Interviewer: What surface of the target does this binder cover?

Designer: A helical stretch of Skp, a periplasmic chaperone for outer membrane proteins, here from Ferrimonas. It offers methionine-rich hydrophobic patches mixed with glutamines and charged residues. All structures and binding effects here are model predictions, not experimental findings.

Interviewer: The target sequence is: MKKLMTVALMMAVMAPSAWAEKIGVLDMRAIMAQLPQAEAMMQGLQNEFSERVAAVRKIETELKTLAEKQQKDALIMTNEQKTELSRQLESLNADYQLKGKALQEDMKKRQNEEQQKLLMKVQTAINSVAEAEKFDIILQRGAAVYVNDAADISAKVVEAVGKGN

The starting minibinder is: LIELFFEQSDLQDFLDEASETGDEEEFEEAYRYFLERREDIERRLEEAAREGDGADAFQVELIRTLLNIQRIMIEIAYARFQA

A model of the two together, with the target as the first chain:
């Protein structure tokens, strides 16, 4: 009985590698920022919204011009002229806020839709790298206080996404 | 430049979340954080545009426009606390 328990204990100690977990980390934002697909996404969004961006910038320029006129011409304007300019500034600012908010909301929605597509490709690449290199767990780098550089798979994931297009 | 685009997007998410607080002191802290982050992004954006190291003028203008809209939105949100 004692010899059987001793052998069982030694067998449990001598199988550490079968129980070891291989943990990797990655930086998702750094991966996303390095992908040519992320640049293409930004260019596509810029093209999609280019006219609306130009329209909002035109309103910004008009606001700046009228505000400068209000400040520069204050001493020579009648009370009626001051009131009219103030009313114009209020109206234009309301238009800027309405159009600017709509642009921001629509851009964010479109960016989220396109980012989700790219994240699916990145997840596939993560799974592929993790399987090939036998990682049990991959963590976001921010979850770790210390990481050995060899455990960071970010560069391998970037390369793997490039191969999968 | 793509990093600045992502940072601008993160700042928008921060602004959206901060605008839901009813605590003025909490919002004022968020407002100061926003101004600091916006200034940093704007500075780096101007550096990228000036150096011409692959920066796309249209992409610079997109990011700048979004940052300007964000500033106006947080000012509106702040003014409602002061009423």
């Amino acid at each position: 009985m004692k010899k059987l328990m001793t052998v069982a204990l030694m067998m449990a100690v001598m199988a550490p590698s079968a129980w070891a977990e291989k943990i990797g980390v990655l930086d998702m934002r750094a991966i996303m920022a390095q992908l040519p697909q992320a640049e293409a996404m930004m260019q596509g969004l810029q093209n999609e919204f280019s006219e609306r961006v130009a329209a909002v910038r035109k309103i910004e320029t008009e606001l700046k011009t009228l505000a400068e006129k209000q400040q520069k011409d204050a001493l020579i304007m009648t009370n009626e002229q001051k009131t009219e300019l103030s009313r114009q500034l209020e109206s234009l600012n309301a238009d800027y806020q309405l159009k600017g908010k709509a642009l921001q909301e629509d851009m964010k929605k479109r960016q989220n839709e396109e980012q989700q597509k790219l994240l699916m490709k990145v997840q596939t690449a993560i799974n592929s790298v993790a399987e090939a290199e036998k990682f049990d767990i991959i963590l976001q780098r921010g979850a770790a206080v210390y990481v050995n550089d060899a455990a960071d798979i970010s560069a391998k994931v970037v390369e793997a996404v490039g191969k999968g297009n | 430049l793509i990093e600045l685009f992502f940072e601008q997007s993160d700042l928008q998410d921060f602004l959206d979340e901060a605008s839901e607080t009813g605590d003025e002191e909490e919002f004022e802290e968020a407002y100061r954080y926003f101004l600091e982050r916006r200034e940093d992004i704007e500075r780096r954006l101007e550096e990228a545009a000036r150096e011409g190291d692959g920066a796309d003028a249209f992409q610079v203008e997109l990011i700048r426009t979004l940052l300007n809209i964000q500033r106006i939105m947080i000012e509106i949100a702040y003014a409602r606390f002061q009423a």

How do they meet?

Designer: Binder helix 1 lays I2, F5 and F6 against the region around target A33 and M42, while its D10 and D13 form salt bridges with target R29 and K108. Helix 3 runs from target M42 past R57 to Y96. Each candidate is compared with the parent, the best design so far.

Interviewer: What happens with F to N at position 5, E to D at 61 and N to Y at 68?

Designer: Predicted affinity falls. In helix 1, F5 lay against target M42, L45 and Q111. In helix 3, E61 paired with target R57, and N68 hydrogen-bonded to E60. None of the replacements holds a steady contact, and the binder sits differently. The blame cannot be pinned on one substitution.

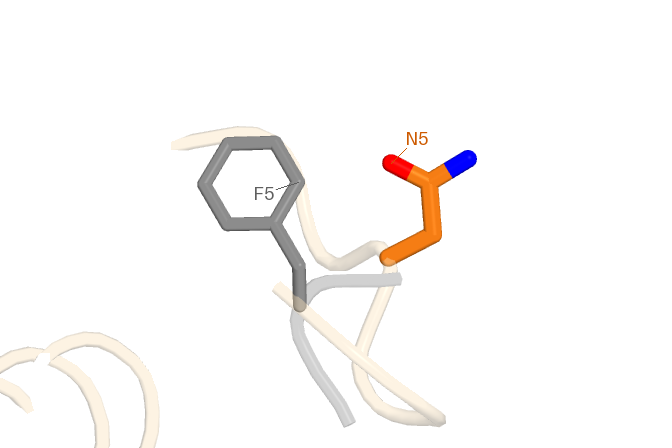
F to N at position 5, with the old binder laid onto the new pose and no target residue near enough to draw; close-ups show old side chains gray, new ones orange and target residues blue. Dashes in these pictures mark polar contacts in a single prediction; the text counts only contacts that most of the models share.

Interviewer: And Q to R at position 8?

Designer: It lowers predicted affinity. This helix 1 glutamine only grazes target Q104, and arginine merely brushes Q104 and Q111. Such faint contacts do not explain the drop.

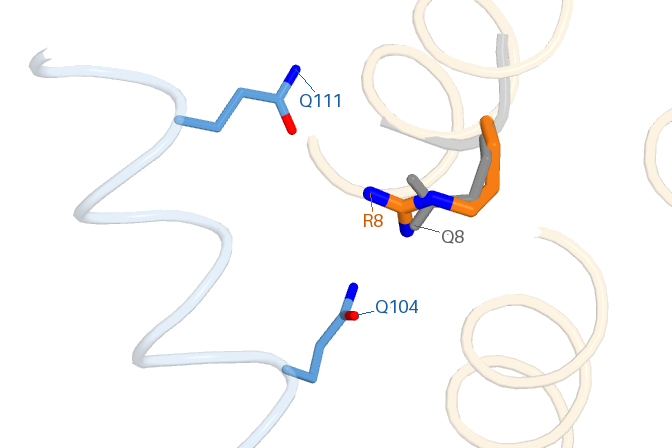
Q to R at position 8, with target Q104 and Q111.

Interviewer: What about N to R at position 68 alone?

Designer: Again, predicted affinity falls. Arginine replaces the hydrogen bond to target E60 with a salt bridge, but also approaches the positive target R57, and binder T65 loses its packing there. Repulsion may outweigh the new pairing.

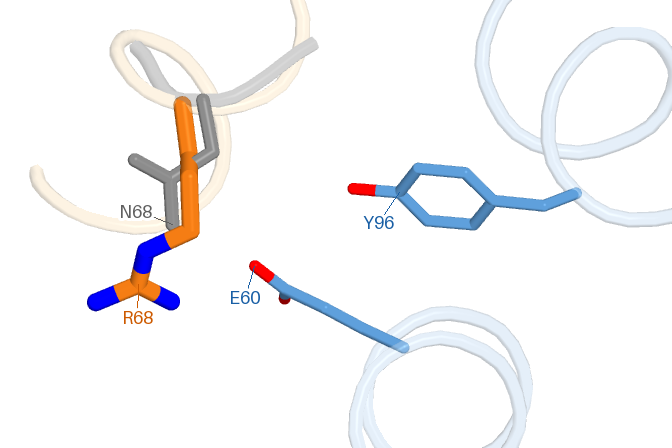
N to R at position 68, with target E60 and Y96.

Interviewer: Suppose N to R at 68 comes with I to V at 69.

Designer: The pair brings predicted affinity down. R68 bridges to target E60 but lies near both R57 and K64, and T65 again loses R57. Next door, I69 reached target G100, L103 and Q104, whereas the shorter valine keeps only G100. Both charge and lost packing could contribute.

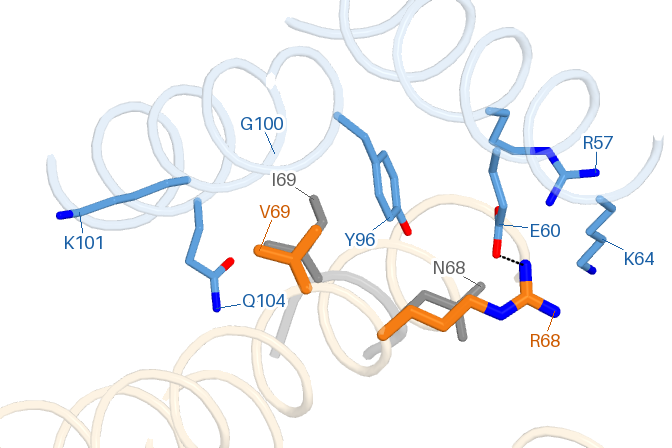
I to V at 69 and N to R at 68, with target R57, E60, K64, G100 and Q104 among those drawn.

Interviewer: What does D to E at position 16 do?

Designer: Predicted affinity rises, and this candidate becomes the parent. Neither side chain at this helix 1 site steadily touches the target, so the contacts give no explanation. Glutamate generally suits helices better than aspartate, which might help.

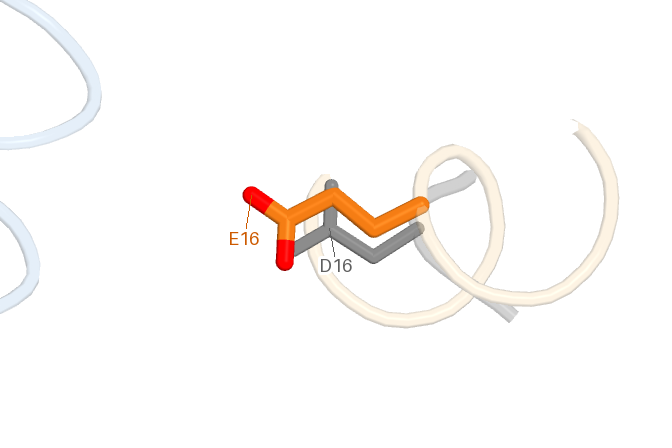
D to E at position 16, with no target residue near enough to draw.

Interviewer: How does Q to R at position 8 fare on this parent?

Designer: Predicted affinity falls here too. Arginine still only skims target Q104 and Q111. Elsewhere some packing is gained, but binder Q12 and L66 lose hydrogen bonds to Q104, and I63 leaves target M42. The cost may be indirect.

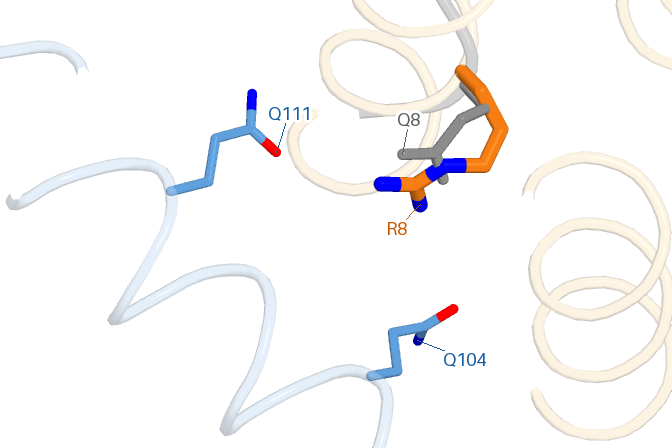
Q to R at position 8, beside target Q104 and Q111.

Interviewer: Take E to R at position 61 with T to Y at 65.

Designer: There is a large fall in predicted affinity. In the parent, E61 pairs with target R57, and T65, a helical turn away, rests on V53 and R57. The candidate has no reliable placement, so I can only infer that arginine repels R57 or that tyrosine is too bulky.

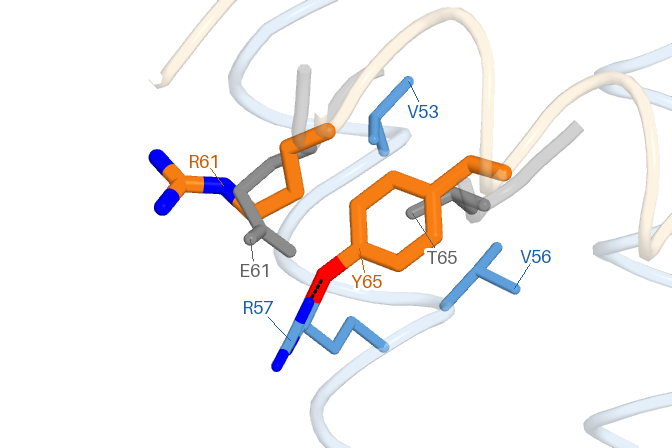
T to Y at 65 and E to R at 61, with target V53, V56 and R57.

Interviewer: And I to R at position 2?

Designer: Predicted affinity drops sharply. At the start of helix 1, isoleucine nestles against target A33, A38 and M42. Arginine instead hydrogen-bonds to the backbone of A33 and L35 and leans on E39. Binder F5 also loses target L45, and I63 loses M42. Polar bonds seem a poor exchange for covering this hydrophobic patch.

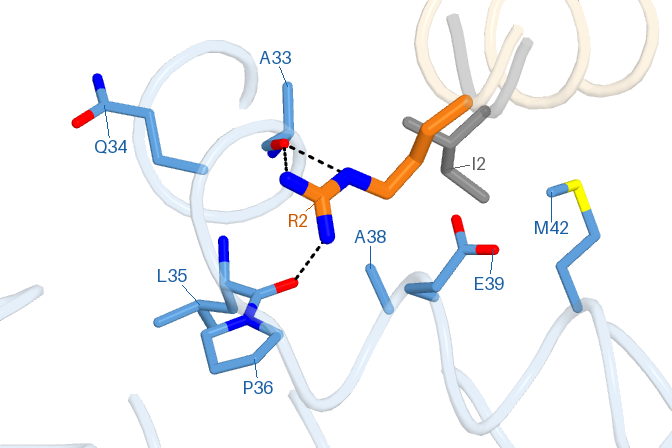
I to R at position 2, with target A33, L35, A38, E39 and M42 among those drawn.

Interviewer: What of F to K at position 6 with M to I at 73?

Designer: Together they cut predicted affinity steeply, and the model cannot place the binder with confidence. F6 lay on target R29, M32, A33 and M41, while M73 in helix 3 has no steady contact in this parent. Trading that ring for a positive charge beside R29 is the likelier cause, though it is not isolated.

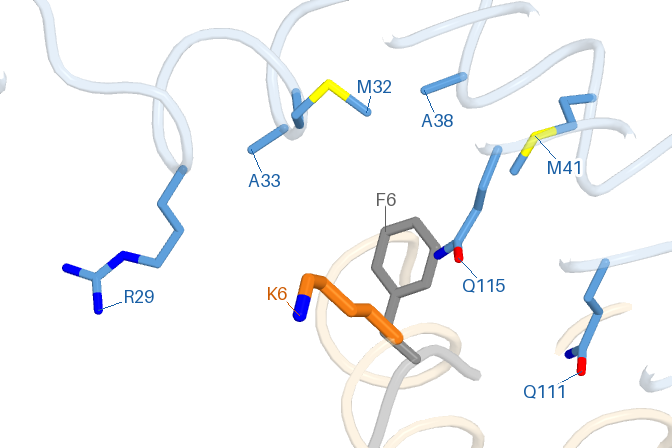
F to K at position 6, with target R29, M32, A33 and M41 among those drawn.

Interviewer: How about E to I at position 61 and I to A at 72?

Designer: This candidate raises predicted affinity and becomes the parent. I61 gives up the salt bridge but still packs against target R57, plausibly along its hydrocarbon stem. A72, further along helix 3, keeps target Y96 and releases Q97. Binder M73 now reaches Q97 and K101, although Q12 loses its hydrogen bond to Q104. Either substitution could be responsible.

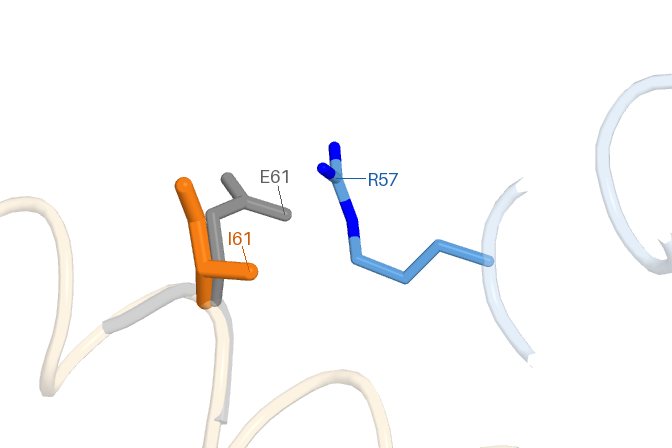
E to I at position 61, with target R57.

Interviewer: Consider D to Q at position 13, L to W at 66 and I to Y at 76.

Designer: Predicted affinity falls a long way, with no trustworthy pose to inspect. D13 paired with target K108, while in helix 3, L66 touched Q104 and M107 and I76 touched Q97. Losing the charge could hurt, as could crowding from either large ring.

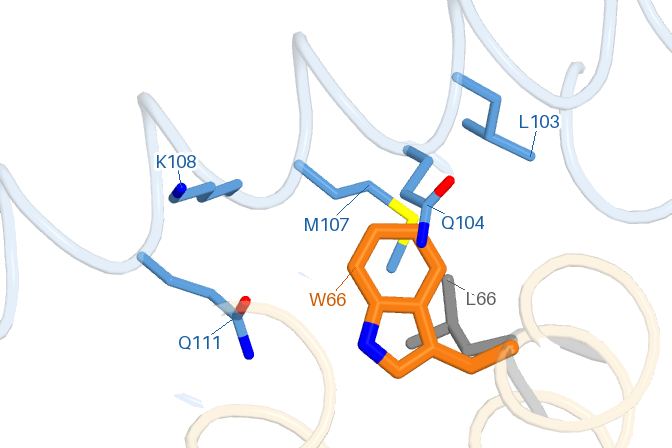
L to W at position 66, with target L103, Q104, M107, K108 and Q111.

Interviewer: What does L to F at position 62 do?

Designer: Predicted affinity is about unchanged, so the parent stays. Leucine in helix 3 touches target Q46 and M107, and phenylalanine adds V53. However, binder I63 loses target M42 and L66 loses M107, so gains and losses may cancel.

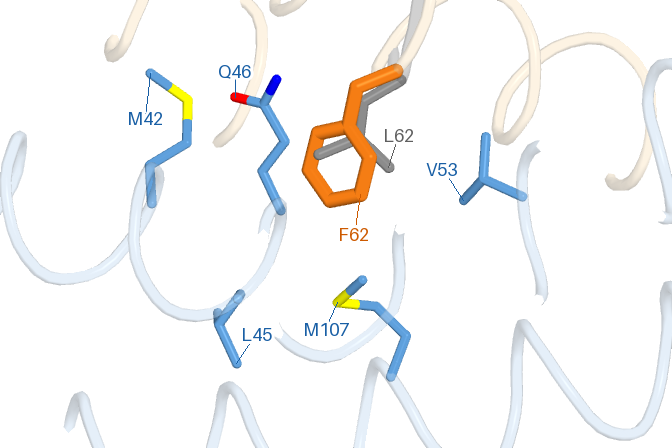
L to F at position 62, with target M42, L45, Q46, V53 and M107.

Interviewer: And L to F at 62 alongside L to M at position 1 and A to K at 55?

Designer: Predicted affinity rises, making this the parent. F62 now spans target L45, Q46, V53 and M107, and binder F58 gains a backbone hydrogen bond to Q46, though some packing on M42 and Q104 goes. At the binder's tip, methionine grazes target M42 just as leucine did, and position 55 in helix 3 has no steady contact either way. Since F62 alone was neutral, its companions seem to matter, but the contacts do not show how.

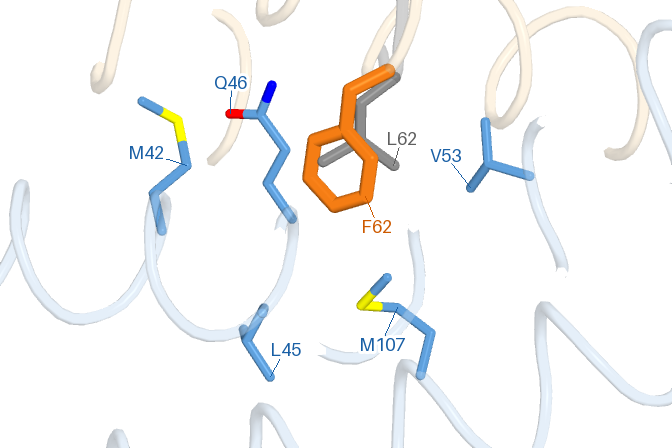
L to F at position 62, among target M42, L45, Q46, V53 and M107.

Interviewer: What about I to A at position 69 with E to Q at 75?

Designer: The fall in predicted affinity is large. I69 fitted against target V56, G100 and Q104, but alanine reaches only Q104. Position 75, also in helix 3, has no steady contact before or after. Binder F5 and F6 gain packing, yet D13 loses its bridge to target K108, and F62 loses V53. As with valine, shrinking position 69 may leave a gap, though neither substitution there appears alone.

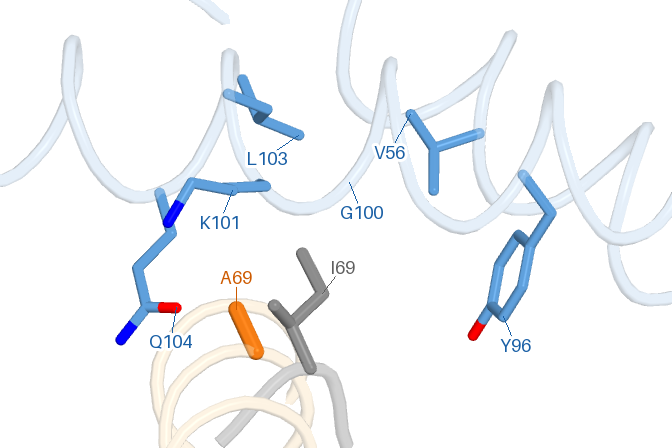
I to A at position 69, with target V56, Y96, G100, K101, L103 and Q104.

Interviewer: And F to Y at position 5?

Designer: Predicted affinity falls. Tyrosine keeps target M42 and Q111 and adds a hydrogen bond to Q111, while binder L66 picks up M107. But the ring loses target L45, which suggests that hydrophobic fit matters more here than a polar bond.

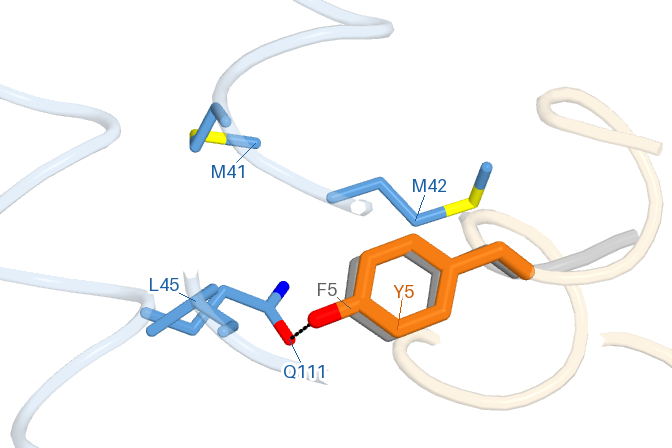
F to Y at position 5, with target M41, M42, L45 and Q111.

Interviewer: Which design comes out best?

Designer: The one carrying M1, E16, K55, I61, F62 and A72. Its predicted affinity is far above the start's, and its interface is modelled with confidence.

Its sequence is: MIELFFEQSDLQDFLEEASETGDEEEFEEAYRYFLERREDIERRLEEAAREGDGKDAFQVIFIRTLLNIQRAMIEIAYARFQA

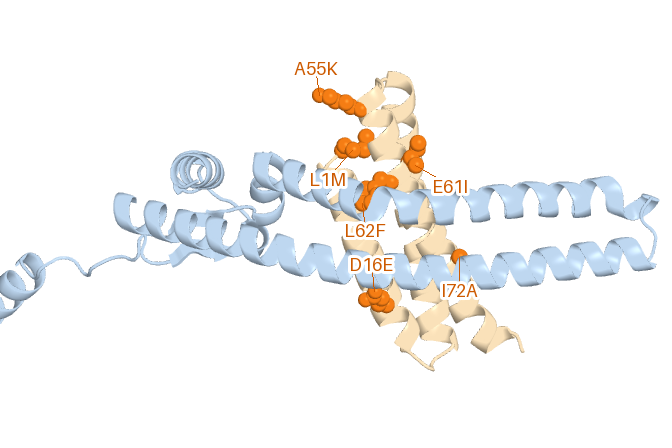
The final complex, with the target pale blue, the binder pale orange and side chains that differ from the start as orange spheres.

Interviewer: So what does this target want from a binder?

Designer: The predictions favor hydrophobic side chains on helix 1, with isoleucine at 2 and phenylalanine at 5 and 6 covering target M32, A33, M41, M42 and L45. The best design also keeps D10 and D13 opposite target R29 and K108.

On helix 3, they favor isoleucine at 69 against target G100 and a neutral hydrogen-bonding residue at 68 beside E60. Leucine or phenylalanine suits 62. Isoleucine at 61 and alanine at 72 do well together, so the salt bridge to target R57 appears dispensable.

They disfavor arginine at binder positions 2, 8 and 68, and tyrosine at 5. Less certainly, because other substitutions came along, they argue against positive charge at 6 or 61, large rings at 65, 66 or 76, and smaller side chains at 69.